Side-chain requirements for a minibinder to a mycobacterial OB domain

The site on this target posed a mixed chemical problem. It combined a strand with available backbone hydrogen-bonding groups, a few nonpolar side chains, a glycine-containing loop and a helix bearing serines and an arginine. A binder had to accommodate all of these on one face. The target was a transport-associated OB type 2 domain-containing protein from an unclassified Mycobacterium, and the binder was a 94-residue miniprotein.

Target sequence: MVRPEAVTVTADPAGTAAVTSVSFLGAVSRVHIALPDGASVSAQMASSAARAFAPGDPVTVGIEPGGVLVTRP

Starting binder: MVITVTVNGNPPFIFEIDDDRPISEKELDNYIDGVEAIADLLAKQVSPSIYFDAKNELKDLLRKVIDNKGSGKFTSKSATKLFNKIVNKYLALS

The predicted pose of the binder on its target:
Amino acid sequence: MVRPEAVTVTADPAGTAAVTSVSFLGAVSRVHIALPDGASVSAQMASSAARAFAPGDPVTVGIEPGGVLVTRP
Amino acid sequence: MVITVTVNGNPPFIFEIDDDRPISEKELDNYIDGVEAIADLLAKQVSPSIYFDAKNELKDLLRKVIDNKGSGKFTSKSATKLFNKIVNKYLALS
């Protein structure tokens, strides 16, 4: 499972994913995204960054390697 | 409280405001970023000339909702109605 704070979103006119909604939660915001395979993902970010996105925007989604909390083996 | 603001389609902007605790000034600034996102979209769809009027009207409503949070004056439904009434007023100018 990918945590929303580990998901990155970049505006990309050639992107195959799309923004479906933007939520302002108080301390943070979330950008909700439909992937081309029909799956959904949420990216957590500062509200000032979330302002750049609107529903329907084409985007590229990534996963930050250091954004996942792991238990030591 | 959940406020859902739709600009010409899908519910594109959602505000989740916790009724059970005070909202900090930083959180208010973050909700204002959401108001500015809506005004940005309205300006693109209608005209850049309405940006500041739309932003200030939405911002004033947000402040009223937050100032009266927990009093029963606003519900998710009534606040949503009021926000969307403002948005639809500006969309009608196009």
């Amino acid at each position: 499972m990918v945590r929303p704070e580990a998901v990155t979103v970049t505006a990309d006119p050639a992107g195959t994913a799309a923004v479906t909604s933007v939520s302002f939660l108080g301390a943070v915001s979330r950008v909700h995204i439909a992937l081309p395979d029909g799956a959904s993902v949420s990216a957590q970010m500062a509200s000032s960054a979330a302002r750049a996105f609107a529903p329907g925007d084409p985007v590229t989604v990534g996963i930050e390697p250091g954004g996942v909390l792991v238990t030591r083996p | 409280m959940v406020i859902t603001v739709t600009v010409n389609g899908n519910p594109p902007f959602i505000f989740e405001i916790d009724d059970d605790r005070p909202i900090s000034e930083k959180e208010l600034d973050n909700y204002i970023d959401g108001v500015e996102a809506i005004a940005d979209l309205l300006a693109k769809q209608v005209s850049p000339s309405i940006y500041f009027d739309a932003k200030n009207e939405l911002k004033d409503l947000l402040r009223k909702v937050i100032d009266n949070k927990g009093s029963g004056k606003f519900t998710s439904k009534s606040a949503t109605k009021l926000f969307n009434k403002i948005v639809n007023k500006y969309l009608a100018l196009s």

All structures and effects on binding described here were estimates from a structure prediction model, and none was measured.

In the starting complex, binder residues P12, I14 and E16 formed backbone hydrogen bonds with target V22 and F24, pairing the binder's second strand with the target's strand. The binder's first helix ran from the target's L25–A27 loop to its S47, S48 and R51. Target R51 formed salt bridges with binder E36 and D40 and a hydrogen bond with binder Y51. Each candidate carried one binder mutation and was compared with the working design, meaning the best design up to that point.

D33L, in the first helix, improved predicted binding. The aspartate had packed against target S47 and S48 and hydrogen-bonded to the S48 backbone. Leucine gave up that bond, kept both packing contacts and also reached target R51. One interpretation was that a neutral residue sat more easily here than a carboxylate, which is costly to strip of water. D33L entered the working design.

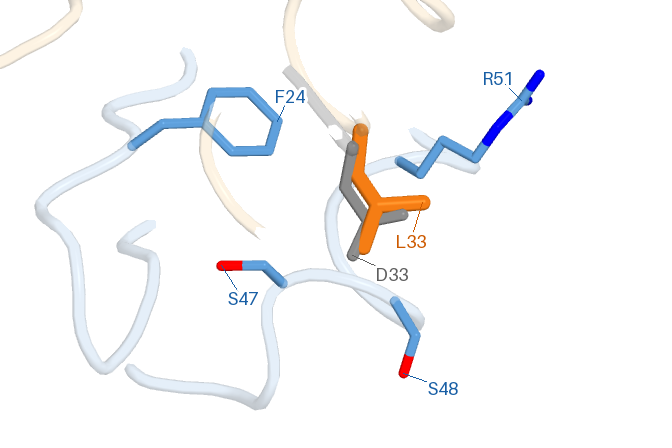
D33L beside target F24, S47, S48 and R51, with the old side chain in gray, the new one in orange and target residues in blue. Here and below, any dashes link polar atoms that lie close in one sampled model; the description keeps to bonds found in a majority of the models.

L82A left predicted binding essentially unchanged. Neither leucine nor alanine made a lasting target contact from this position in the third helix, so the shorter side chain took nothing directly from the interface. L82 was retained.

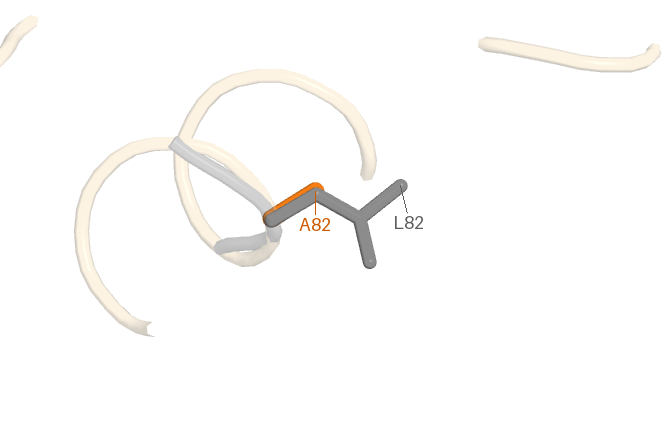
L82A, with no target residue near enough to be drawn.

With E27K, the modelled interaction was about as strong as before. Both residues packed against target G26 from the first helix, and binder F13 picked up a contact with target V22. Tolerance of a charge reversal suggested that this contact did not depend on charge. The working design kept E27.

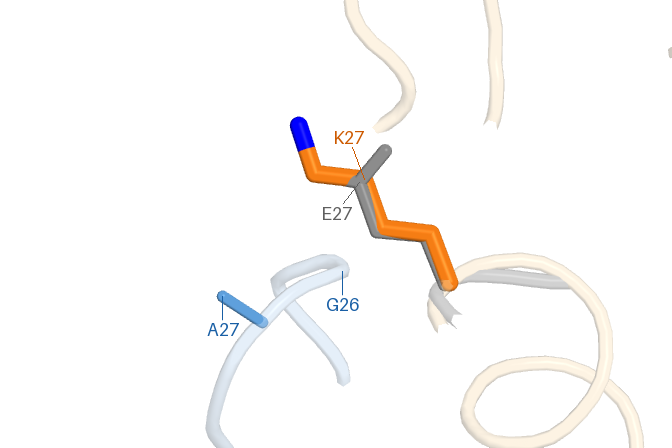
E27K next to target G26 and A27.

The Y31L candidate was expected to be a weaker binder and was set aside. Tyrosine, in the first helix, had lain against target F24, L25 and G26, whereas leucine touched only F24 and G26. A branched aliphatic group probably covered this stretch less well than a flat ring.

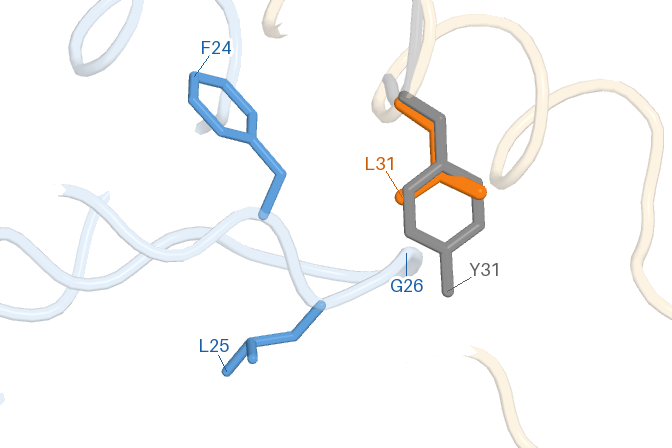
Y31L with target F24, L25 and G26.

N30M reduced predicted binding sharply. The asparagine, also in the first helix, had hydrogen-bonded to the backbone of target G26 and packed against S47. Methionine instead packed against G26 and A27, and binder E27 lost its contact with G26. Nonpolar packing apparently could not replace an amide that satisfied the loop's backbone, and N30 stayed.

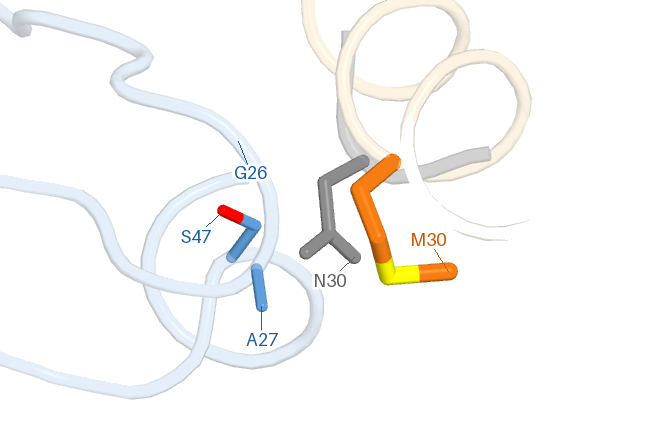
N30M among target G26, A27 and S47.

D40W was inferior by the score and was not adopted. The aspartate had formed a salt bridge from the first helix to target R51, while tryptophan found no stable contact with the target. An indole can stack on arginine, but it did not do so here, leaving the lost ion pair as the likely cost.

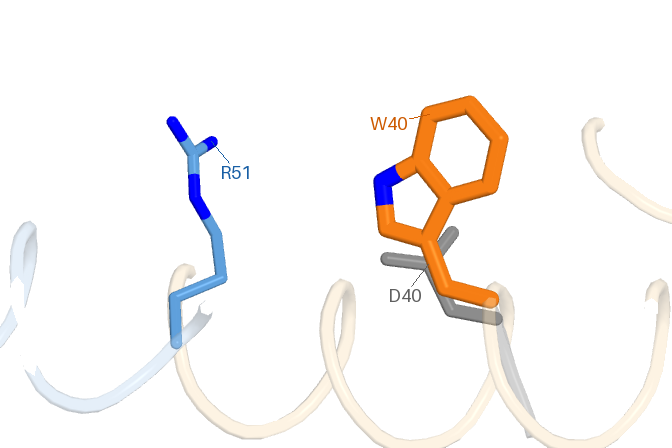
D40W and target R51.

Y31F made no appreciable difference to predicted binding. Phenylalanine preserved the tyrosine's packing against target F24, L25 and G26. Together with the leucine result, this suggested that the ring mattered and the hydroxyl was dispensable. The working design retained tyrosine.

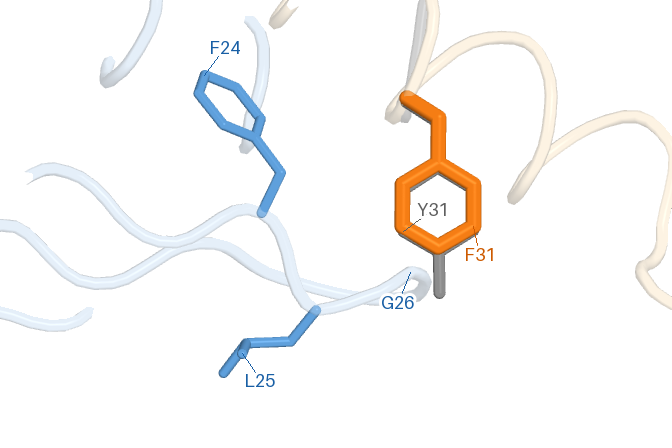
Y31F alongside target F24, L25 and G26.

P11G made the modelled interaction much stronger. Proline, in the loop leading into the binder's second strand, had packed against target T20 and P55, and glycine only grazed them. Contacts therefore did not explain the gain. Glycine may have relieved crowding or allowed a backbone conformation better suited to the adjacent strand pairing. The working design became D33L/P11G.

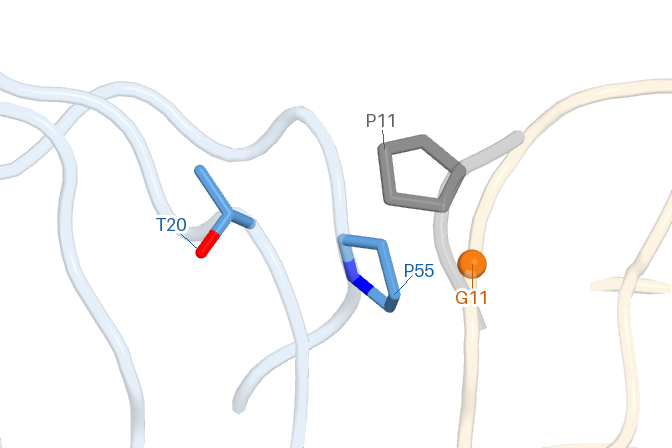
P11G near target T20 and P55.

For F13Q, predicted binding was about the same. The phenylalanine, on the second strand, had packed against target A54 and P55, while glutamine made only marginal contact with V22, F53 and P55. Elsewhere, binder N10 gained contacts with target P55 and G56, and binder Y31 gained a hydrogen bond to the L25 backbone. These may have offset the lost packing. F13 was kept.

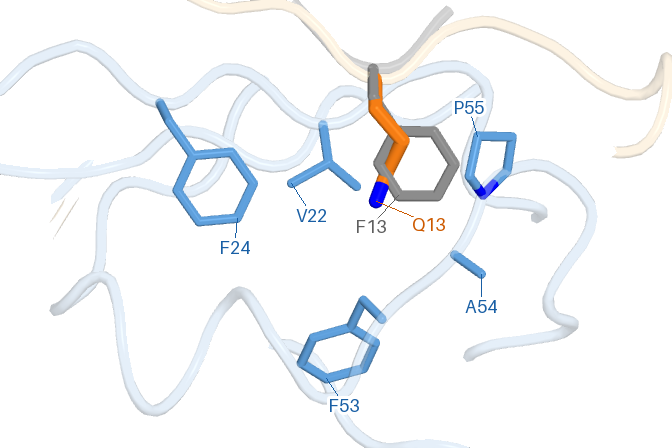
F13Q with target V22, F24, F53, A54 and P55.

The G34W candidate was far less likely to bind, by the model, and was discarded. Glycine had placed the first helix just within reach of target F24. With tryptophan, the binder could not be positioned reliably, so no new contacts could be assigned. There was probably no room for an indole between the helix and the target.

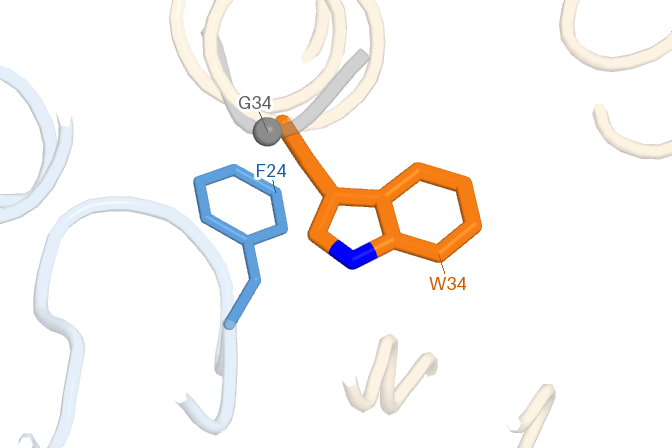
G34W and target F24.

L33A was roughly level with the working design by the score. Alanine touched only target S47, giving up leucine's contacts with S48 and R51. This implied that the earlier gain at position 33 owed more to removing aspartate than to adding leucine's bulk, although the two comparisons differed at position 11. L33 remained.

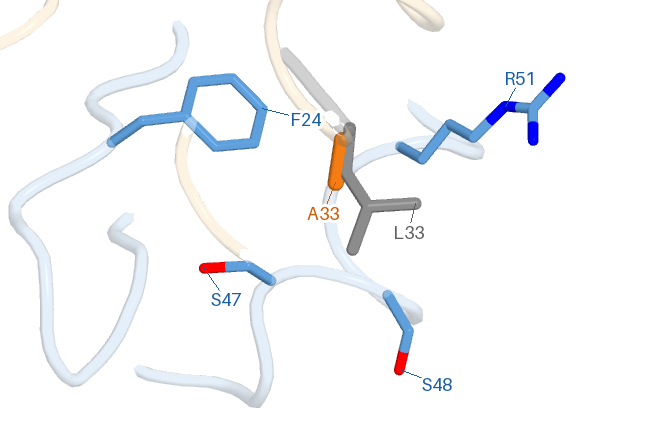
L33A beside target F24, S47, S48 and R51.

With G34I, the modelled interaction became much weaker. Where glycine had only brushed target F24, isoleucine packed against F24, L25 and G26, but the binder adopted a different pose. The added contacts thus belonged to a less favorable arrangement. As with tryptophan, bulk seemed to prevent the helix from approaching closely, and G34 was retained.

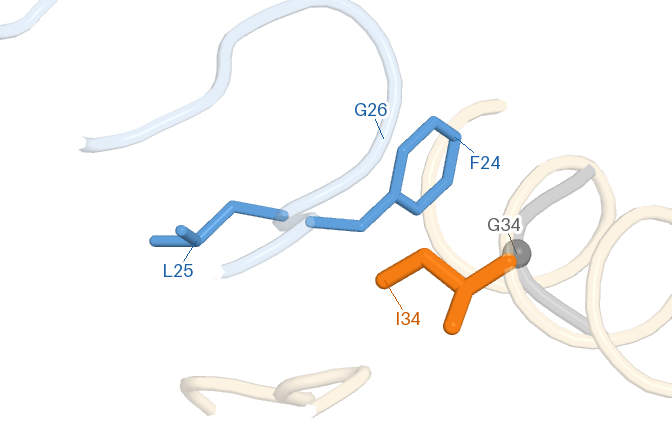
G34I with target F24, L25 and G26, with the earlier binder superposed on the new pose.

G11A lowered predicted binding. Both residues made only slight contact with target T20 and P55, so the contacts gave no explanation. Glycine's advantage over both proline and alanine was consistent with a loop that needed its backbone freedom or its lack of a side chain. G11 stayed in the working design.

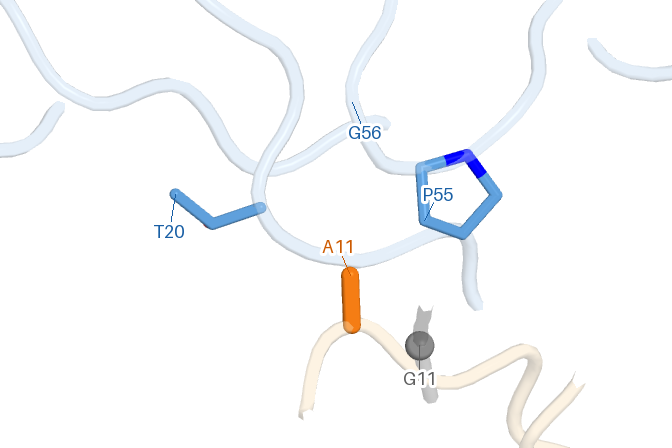
G11A near target T20, P55 and G56.

The K77E candidate was expected to bind about as well as the working design. Neither residue engaged the target consistently from this third-helix position, which probably explained why reversing the charge mattered so little. The mutation was not carried forward.

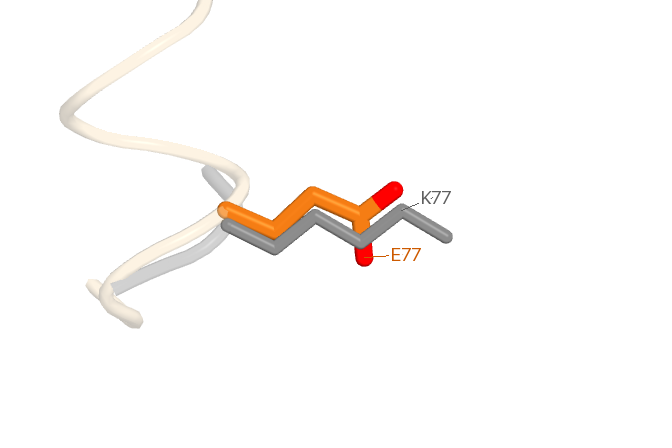
K77E, with no target residue within drawing distance.

E16D had little effect on predicted binding. Like glutamate, aspartate formed a backbone hydrogen bond with target F24 and packed against L25. Because this second-strand residue paired through its main chain, shortening the side chain by one methylene evidently cost little. E16 was left in place.

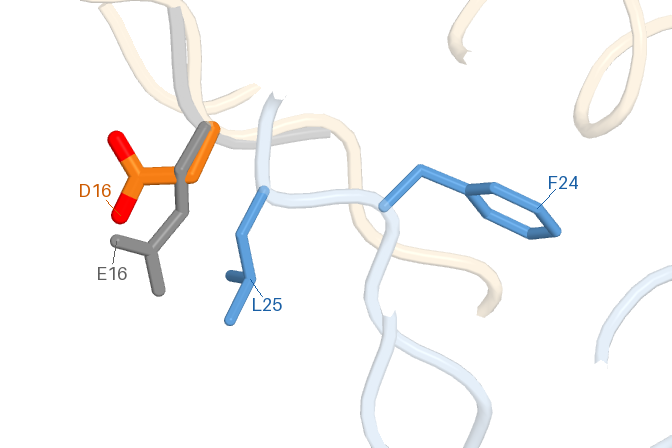
E16D next to target F24 and L25.

P12R was markedly inferior by the score and was rejected. The loop proline had packed against target S21 and formed a backbone hydrogen bond with V22, whereas the arginine candidate gave no dependable pose. Proline may have held the backbone ready for strand pairing, or the long, charged side chain may have fitted poorly. This candidate could not distinguish between the two.

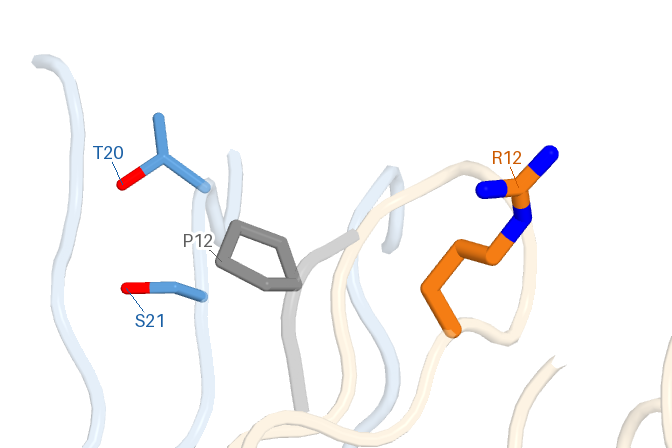
P12R near target T20 and S21, with the variant superposed on the earlier design's pose.

Y31A weakened the modelled interaction. Alanine lost all of the tyrosine's packing against target F24, L25 and G26. Across the residues tried at position 31, only the aromatic ones covered all three and sustained predicted binding. Y31 was again retained.

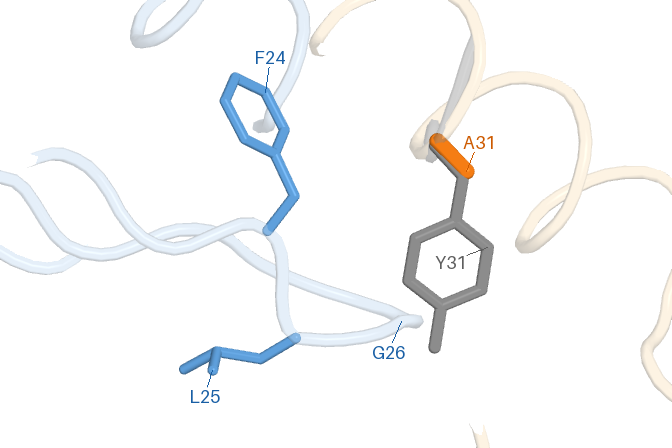
Y31A with target F24, L25 and G26.

Predicted binding was largely unchanged by F15I. The phenylalanine had packed against target F24 from the second strand, and isoleucine scarcely reached it. Binder A37 gained a contact with F24, which may have compensated. The working design kept F15.

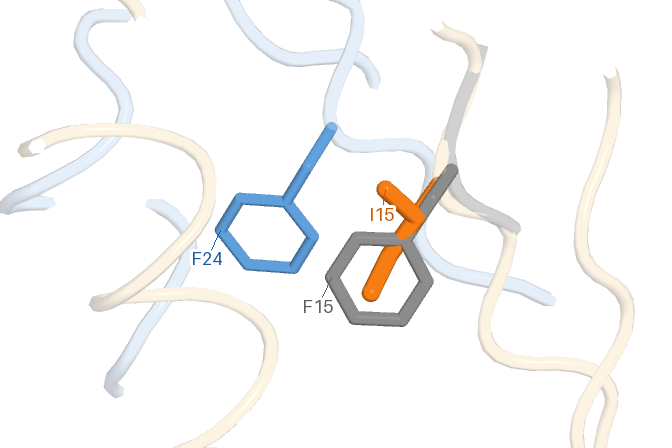
F15I and target F24.

The A37D candidate was expected to be a much weaker binder and was not adopted. Alanine had packed against target R51 from the first helix. Aspartate kept this contact and added a salt bridge, but the hydrogen bond from binder Y51 to target R51 disappeared, as did the packing of binder F13 on target A54. With binder E36 and D40 already pairing with the arginine, a third carboxylate may have brought repulsion and a desolvation cost that outweighed the new bridge.

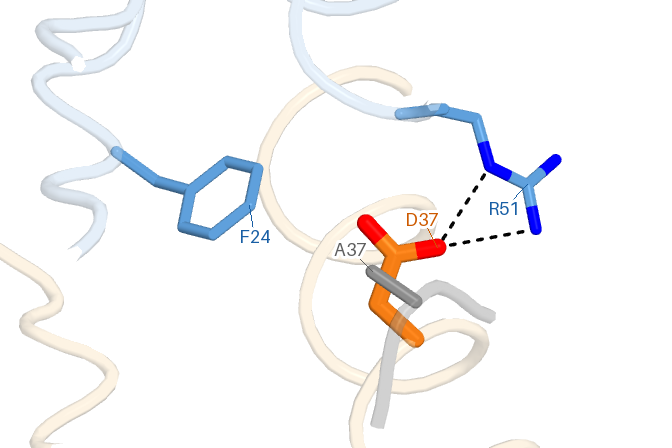
A37D with target F24 and R51.

The best design overall was D33L/P11G. It was far superior to the starting binder by the score, and its interface was predicted with confidence.

Final binder: MVITVTVNGNGPFIFEIDDDRPISEKELDNYILGVEAIADLLAKQVSPSIYFDAKNELKDLLRKVIDNKGSGKFTSKSATKLFNKIVNKYLALS

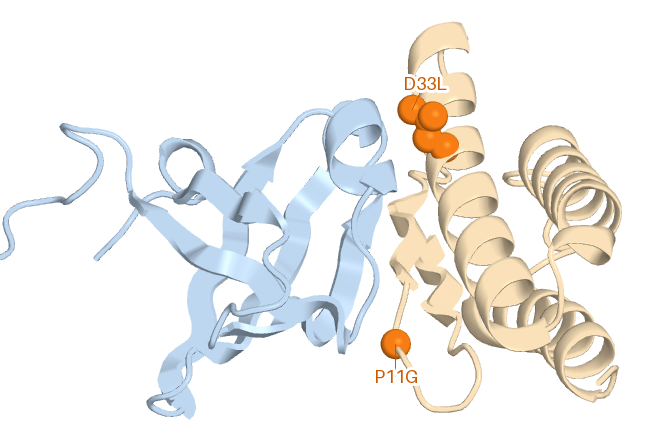
The final complex, with the target in pale blue, the binder in pale orange and the side chains that differ from the start as orange spheres.

Taken together, the predictions favored a binder that paired with target V22 and F24 through the backbone of positions 12, 14 and 16, entering that strand through glycine at 11 and proline at 12. In the first helix, they favored the hydrogen-bonding asparagine at 30 for the target's G26 backbone, an aromatic ring at 31 across F24–G26, a neutral leucine or alanine at 33, and glycine at 34. Target R51 was best served by aspartate at 40 and alanine at 37, alongside binder E36 and Y51, which were not varied. Positions 13, 15, 16, 27, 77 and 82 each tolerated the one substitution tried.

The predictions argued against bulk at 34, a carboxylate at 33 or 37, proline or alanine at 11, arginine at 12, loss of the ring at 31, and exchanging the polar contacts at 30 or 40 for large nonpolar side chains. At this site, added contacts did not by themselves signal better predicted binding.